The nanobody in this example covers a patch of a bacterial stress protein where helices, strands and loops meet. The patch offers hydrophobic side chains and histidines, along with acidic and basic residues.

Target sequence: MVEHLVILKFKPGTTSEQLETFLESAWGLRDKIEGIVDLSAGANYTERSQGFTHGVCVRFTDKAALDHYLPHPAHVEVVENCIKPIVDDIIVIDYEF

Starting nanobody: QVQLVESGGGLVQPGGSLRLSCAASGSVSNIHRMGWYRQAPGEQRESVASMSYYGETKYADSVKGRFTISRDNAKNTVALQMNSLKPEDTAVYYCHARLLIYDSLDDYWGQGTQVTVSS

Predicted starting complex, target first:
């Protein structure tokens, strides 16, 4: 299996509505893309994140499923409409288990 | 992939001016933010100024009011006008581009150009 971990920092002035839309759209990917074993997304509730406020975790069957996910039109739509306008920084880690 | 080439560095006296330029080539449509970092000998590389594709600017406190970043999207260039230069501004200046590729931000760097402020 592959774990795809994404943590995000957003621009000053990002609204609650924009963040809710981002989270809802990220959760919606579970039903739109084959090869996802599980997905979660949420707001950070701790103070150890160096200003990163949100996380997305996507579990895939294998590396090929992750490779299919990245360019998938549904994922690209979330990135372009919900992330790109408000994002300040992203850190990504991918690992096999 | 993006390739970044800097120009415009050199030696100037305190109070002088320089203009740095950086030309980007390759996958330039994915550039989310461009800017400049600098590194003095024995120090960590620090952000100087940056501009998003949408025109949002960020400046280090030490350069506010003296440095101005600009971007020509048609030519895929970013420039840094450096006025009222101080000896403390002496460093290698690196062009930086941050690309949004799917859900990943990837950093690309130029080779650097030396700026020396000395009498």
């Amino acid at each position: 299996m592959v774990e795809h971990l994404v943590i995000l920092k957003f621009k000053p002035g990002t609204t609650s509505e924009q963040l809710e839309t981002f989270l809802e759209s990220a959760w919606g990917l579970r039903d739109k893309i084959e090869g996802i074993v599980d997905l979660s997304a949420g707001a950070n509730y701790t103070e150890r994140s160096q200003g990163f406020t949100h996380g997305v975790c996507v579990r895939f069957t294998d590396k090929a499923a992750l490779d299919h996910y990245l360019p998938h039109p549904a994922h690209v739509e979330v990135v372009e409409n919900c992330i790109k306008p408000i994002v300040d920084d992203i850190i990504v880690i991918d690992y096999e288990f | 992939q993006v390739q970044l080439v800097e120009s415009g560095g050199g030696l100037v006296q305190p109070g002088g001016s320089l203009r740095l330029s950086c030309a980007a080539s390759g996958s330039v449509s994915n550039i989310h933010r461009m800017g400049w970092y600098r590194q003095a000998p024995g120090e960590q590389r620090e952000s100087v100024a940056s501009m998003s594709y949408y025109g949002e600017t960020k400046y280090a406190d030490s350069v506010k009011g003296r440095f101005t970043i600009s971007r020509d999207n048609a030519k895929n260039t970013v420039a840094l006008q450096m006025n009222s230069l101080k000896p403390e501004d002496t460093a290698v200046y690196y062009c930086h581009a941050r690309l949004l590729i799917y859900d990943s931000l990837d950093d690309y760097w130029g080779q650097g150009t030396q700026v020396t402020v000395s009498s």

Residues are numbered sequentially along each chain, not by an antibody convention. Every structure and outcome here reflects a computer model's reading of the interface, and none is a laboratory measurement. Each round edits the best design so far, called the template.

## Round 1: K58S+L105N

The binder's Lys58, in CDR2, forms a salt bridge with target Asp88, and its Leu105, in CDR3, packs against target Asp89 and Ile90. In the prediction, K58S+L105N looks like a long step backward. No reliable pose emerges. Losing either the charge pair or the hydrophobic contact could be responsible, and the template stands.

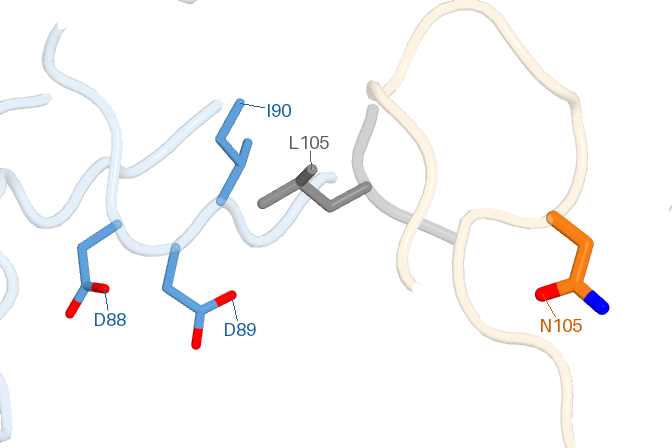
L105N, overlaid on the earlier pose near Asp88, Asp89 and Ile90, with the old side chain gray, the new one orange and target residues blue. The close-ups each come from a single predicted structure, whose polar contacts are dashed; only those that persist from model to model count as bonds in the text.

## Round 2: Y102F+L105F

Both edits fall in CDR3, where Tyr102 rests on target Leu70, Pro71 and Val76, and Leu105 on Asp89 and Ile90. When Y102F+L105F is applied, predicted contact with the target weakens sharply. The model cannot settle on a complex. One edit removes a hydroxyl and the other adds bulk, and this round cannot separate their effects.

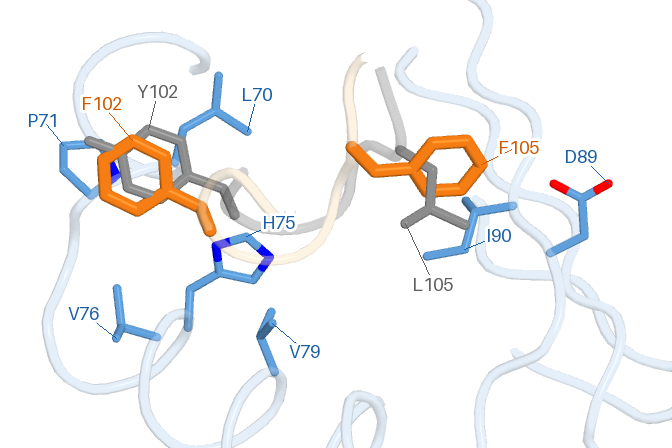
Y102F+L105F, overlaid on the earlier pose near Leu70, Pro71, Asp89 and Ile90.

## Round 3: R98Y+Y102A

Arg98 in CDR3 pairs with target Asp89, while Tyr102 covers Leu70, Pro71 and Val76. The R98Y+Y102A variant's modelled engagement fades drastically. Its position on the target becomes uncertain. Giving up a salt bridge, an aromatic ring or both may explain the decline.

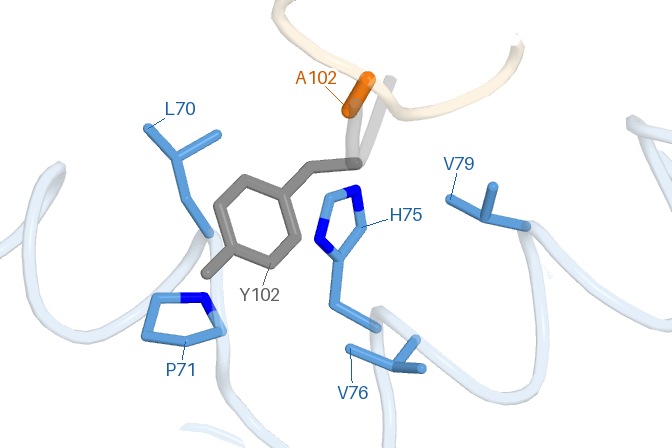
Y102A, overlaid on the earlier pose near Leu70, Pro71 and Val76.

## Round 4: L105V

Leu105 lies against the target strand carrying Asp89 and Ile90. With L105V applied, predicted binding is greatly reduced. No convincing pose remains. Valine is hydrophobic too, but it is shorter and branches nearer the backbone, so it probably fails to reach the same surface.

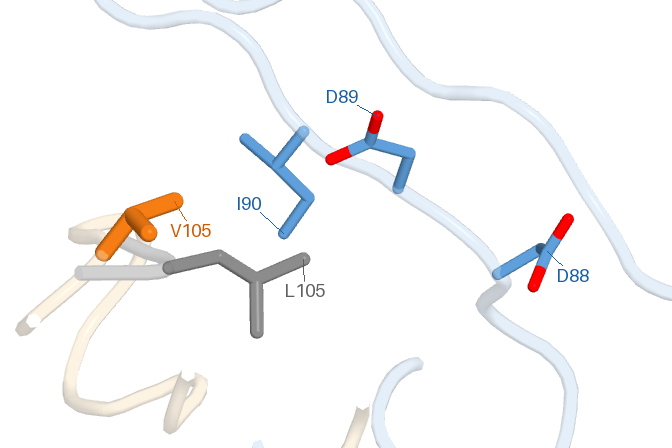
L105V beside target Asp88, Asp89 and Ile90.

## Round 5: L105F

The same leucine, touching Asp89 and Ile90, now becomes an aromatic residue. Grafting L105F onto the template improves its predicted grip, and the variant becomes the new template.

Phe105 keeps these partners, and its broad ring plausibly covers the strand better. The gain comes even though binder Tyr102 slips off Val76 and binder Glu56 nears the similarly charged Asp88. Since this variant differs from that of round 2 only at position 102, the earlier loss points to the missing tyrosine hydroxyl.

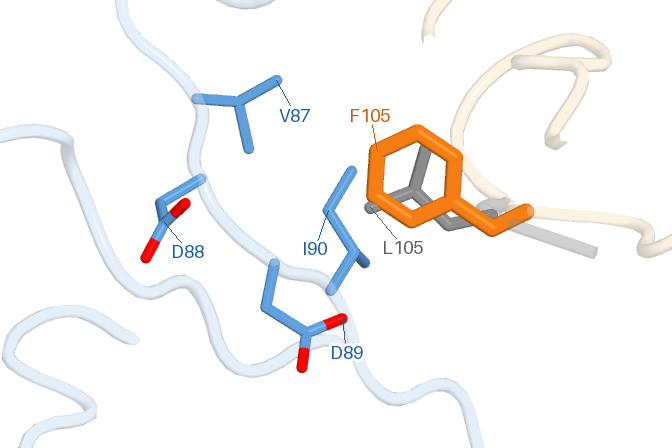
L105F beside target Val87, Asp88, Asp89 and Ile90.

## Round 6: S104F

Ser104 in CDR3 sits against Val92 on a target strand. Computed binding strength for S104F is far lower than for the template. The nanobody has no dependable placement. A hydrophobic neighbor might seem to invite a ring, but the space probably fits only a small side chain.

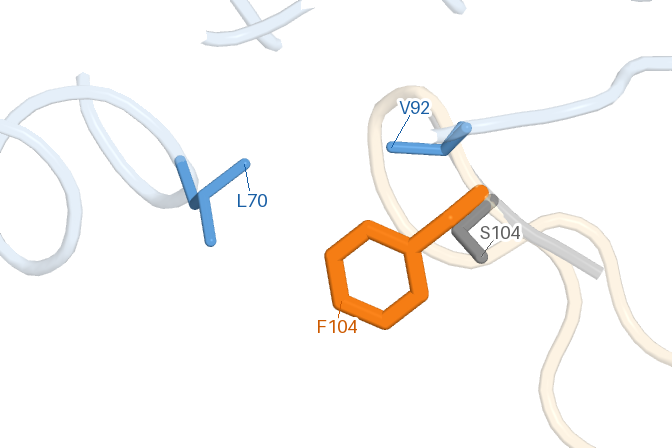
S104F beside target Leu70 and Val92.

## Round 7: Y102E

Tyr102 packs against target Leu70, in a helix, and the adjoining Pro71. The Y102E mutant is predicted to be a major setback. The model finds no firm arrangement for it. Glutamate likely suits this nonpolar surface poorly, since it brings a charge and lacks the ring.

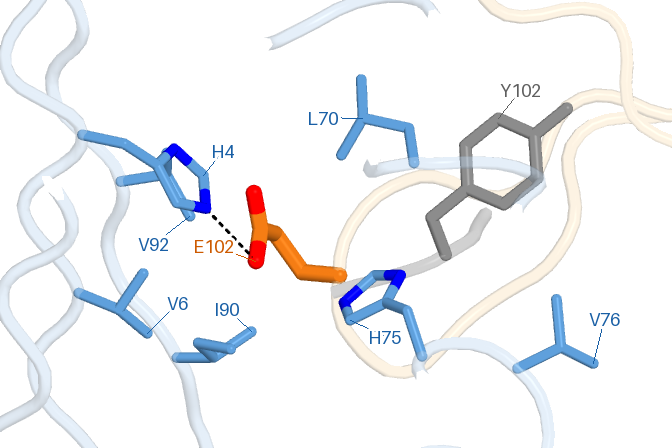
Y102E among target residues including His4, Leu70, His75 and Val76.

## Round 8: Y102K+D103E

Next to Tyr102 and its partners Leu70 and Pro71, binder Asp103 hydrogen-bonds to target His4 and His75 and packs against the latter. With Y102K+D103E, contact is expected to weaken severely. The pose is unresolved. Lysine may be a poor substitute for the ring, or the longer acid may overshoot the histidines.

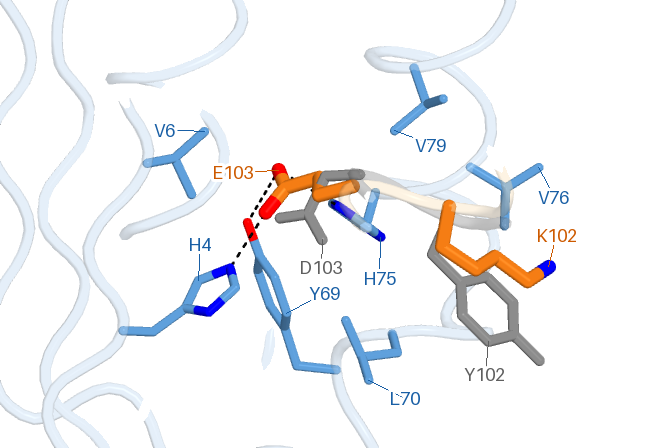
Y102K+D103E near target His4, Leu70, His75 and Val76.

## Round 9: Y54F+Y102K

Tyr54 in CDR2 only grazes target Lys84 and Pro85, whereas Tyr102 lies on Leu70 and Pro71. The Y54F+Y102K variant's predicted engagement falls steeply. Again no trustworthy complex forms. Y102K is the likelier cause, as every variant lacking Tyr102 has fared badly, but Y54F cannot be cleared.

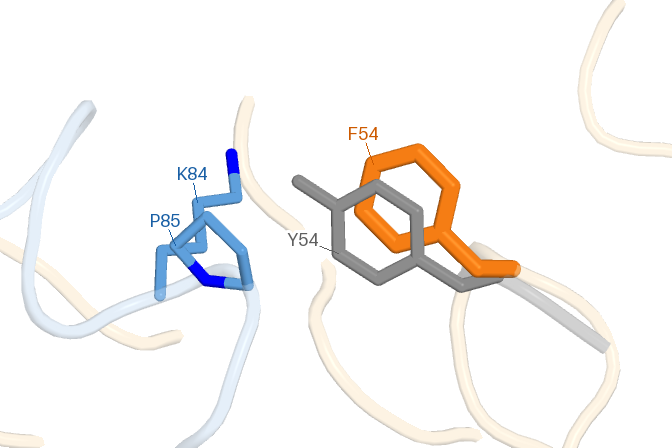
Y54F, overlaid on the earlier pose near Lys84 and Pro85.

## Round 10: Y53F+D106E

Neither Tyr53 in CDR2 nor Asp106 in CDR3 makes lasting contact with the target. With Y53F+D106E applied, modelled binding is enhanced, and both edits enter the template.

Phe53 now packs against target Lys84, whose hydrocarbon stem can support a ring, while Glu106 still has no stable partner. The new packing is a plausible explanation, but neither edit is tested alone.

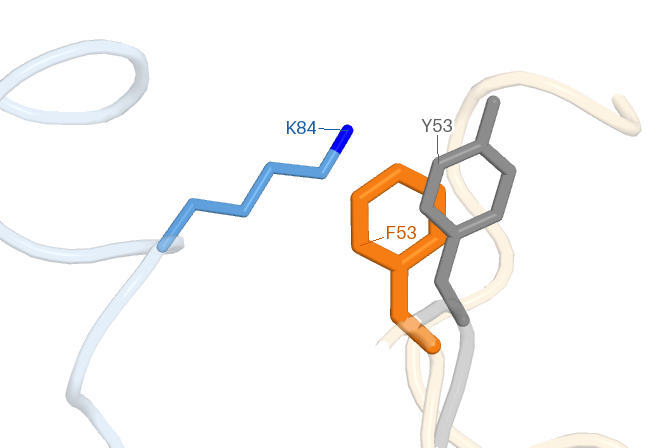
Y53F beside target Lys84.

## Round 11: K58E

Binder Lys58 forms a salt bridge with target Asp88. Grafting K58E onto the template leaves its predicted grip about the same, and the edit is not kept.

Glu58 now lies near Asp88, acid facing acid. The contacts do not explain this tolerance, though water may screen the charges. The salt bridge appears dispensable here, which shifts suspicion in round 1 toward L105N.

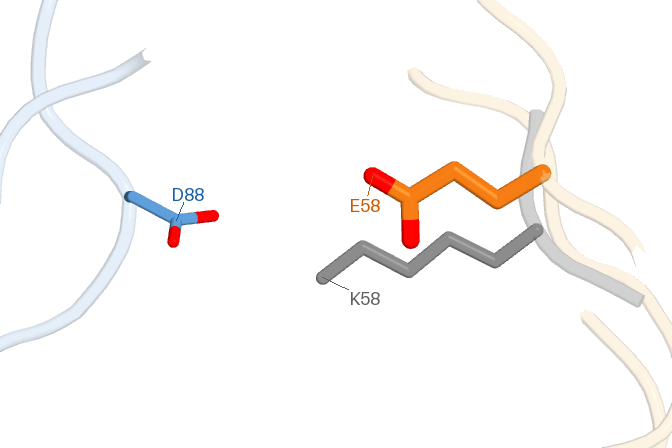
K58E beside target Asp88.

## Round 12: Y54T+D103R

In the current template, Tyr54 leans on target Pro85, and Asp103 hydrogen-bonds to His4 while resting against His75. Predicted binding for Y54T+D103R falls far below the template's. No clear binding mode survives. A long, positive arginine may fit badly between the histidines, although the loss of the Tyr54 ring could also matter.

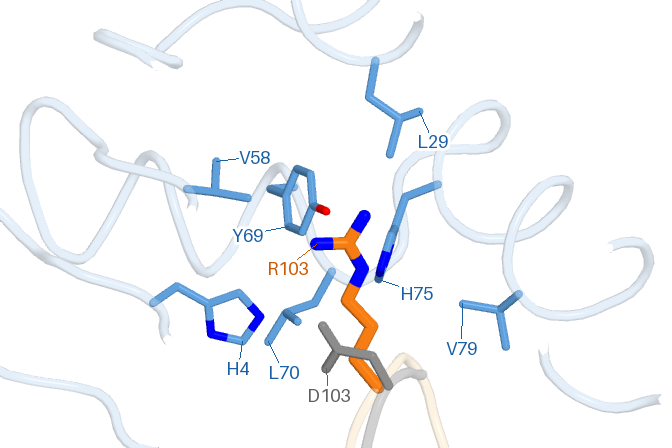
D103R, overlaid on the earlier pose near His4, Tyr69, Leu70 and His75.

## Round 13: D103A

Here Asp103, the partner of target His4 and His75, changes alone. In the model, the D103A mutant looks like a large step backward.

Ala103 merely brushes His75, Val79, Ile83, Ile90 and Val92, and the hydrogen bond to His4 is gone. Binder Tyr102 regains Val76, but Ser104 leaves Val92. The aspartate probably acts as a polar anchor that also positions its neighbors in the loop.

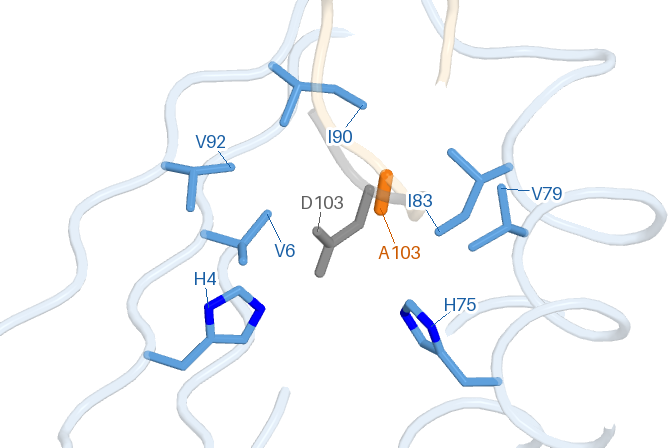
D103A among target His4, His75, Val79, Ile83, Ile90 and Val92.

## Round 14: Y54F+L100V

Tyr54 touches target Pro85, and Leu100 in CDR3 packs against Val79 and Lys84. When Y54F+L100V is applied, contact is predicted to weaken greatly. The model no longer places the nanobody with confidence. Valine may again be too short, but Y54F also features in round 9, so the blame remains unassigned.

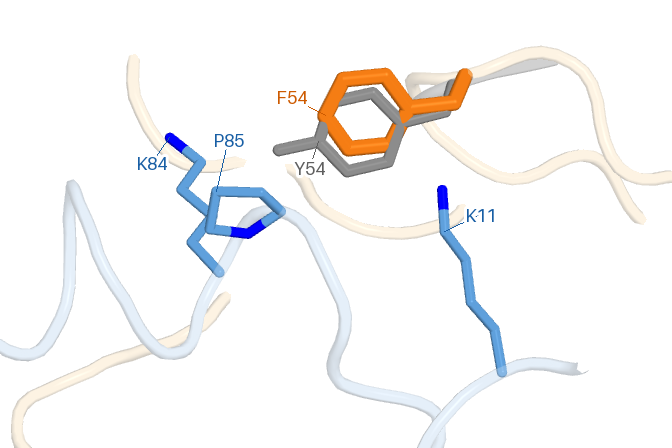
Y54F, overlaid on the earlier pose near Lys11, Lys84 and Pro85.

## Round 15: S29T

Ser29 in CDR1 makes only glancing contact with target Lys84. The S29T variant's computed engagement remains roughly steady, and the template is retained.

Thr29 is equally peripheral, so its extra methyl group probably has little to act on. Binder Leu100 loses contact with Val79 at no evident cost.

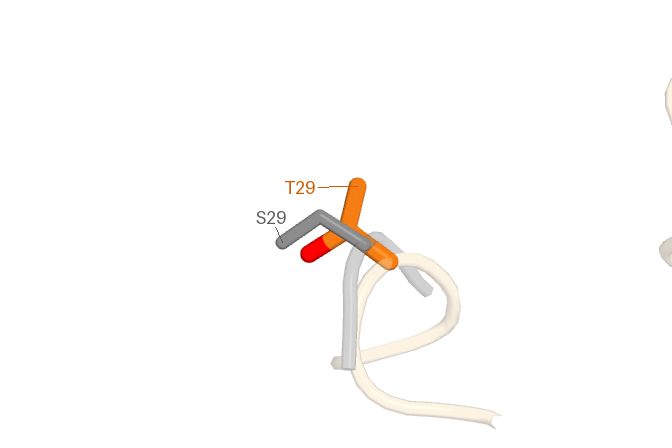
S29T, with no target residue close enough to be drawn.

## Round 16: Y54T

Tyr54, which packs against target Pro85, now changes by itself. With Y54T applied, predicted binding is enhanced, and this variant becomes the template.

Thr54 gives up Pro85 and lightly touches target Lys11, while binder Leu100 parts from Val79. These contacts do not account for the gain, though a smaller side chain may let CDR2 settle more easily. The result does implicate D103R in round 12.

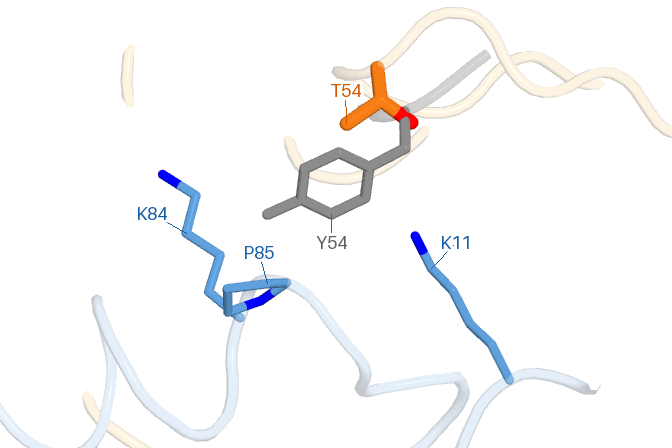
Y54T near target Lys11, Lys84 and Pro85.

## Round 17: T54D

Thr54 just reaches Lys11, in a target loop. Grafting T54D onto the template improves its predicted grip, and the edit is kept.

Asp54 forms a salt bridge with Lys11, and binder Leu100 again packs against Val79. Aspartate is close to threonine in size, so the likely benefit is a negative charge placed within reach of the lysine.

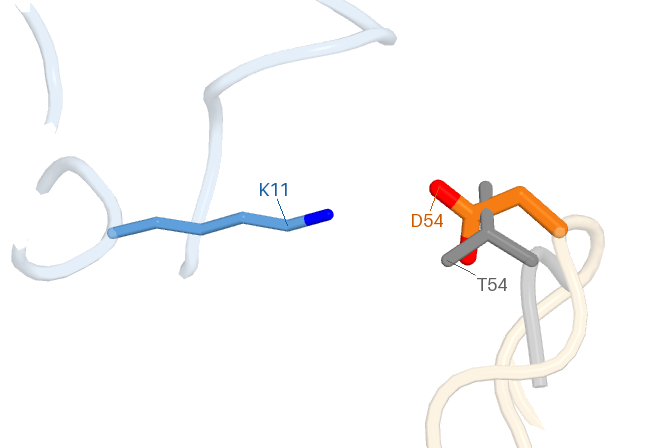
T54D beside target Lys11.

## What the target asks of a binder

The best design overall comes from round 17 and differs from the start by Y53F+Y54D+L105F+D106E. It is predicted to bind far better than the starting nanobody, with a confidently modelled interface.

Final sequence: QVQLVESGGGLVQPGGSLRLSCAASGSVSNIHRMGWYRQAPGEQRESVASMSFDGETKYADSVKGRFTISRDNAKNTVALQMNSLKPEDTAVYYCHARLLIYDSFEDYWGQGTQVTVSS

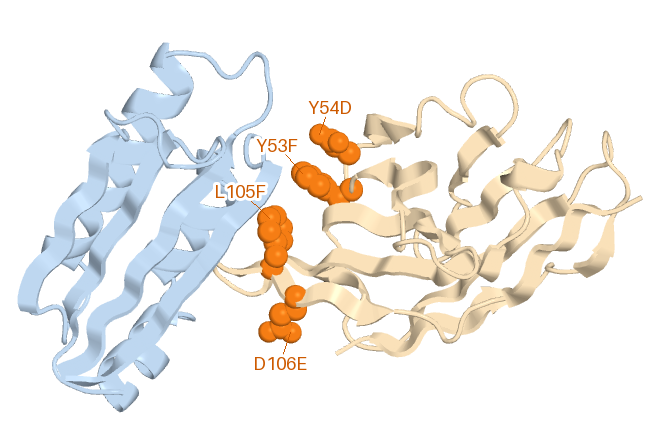
The final complex, with the target pale blue, the binder pale orange and side chains that differ from the start shown as orange spheres.

The predictions favor an interface built around CDR3. They call for tyrosine at binder position 102 against target Leu70 and Pro71, aspartate at 103 against His4 and His75, a small residue at 104 beside Val92, and a large hydrophobic ring at 105 over Asp89 and Ile90. Binder Arg98, paired with Asp89, and Leu100, on Val79 and Lys84, seem worth keeping, although neither is changed in isolation.

Around this core, the modelled binder engages target lysines. Its Asp54 and Glu56 form salt bridges with Lys11, its Phe53 packs against Lys84, and its His32 in CDR1 hydrogen-bonds to the Lys84 backbone. Position 54 does best with a short acidic side chain, whereas positions 29 and 58 tolerate the single edits tried there.

The predictions argue against replacing Tyr102, even with phenylalanine, against removing or reversing the charge of Asp103, and against bulk at 104 or a short side chain at 105.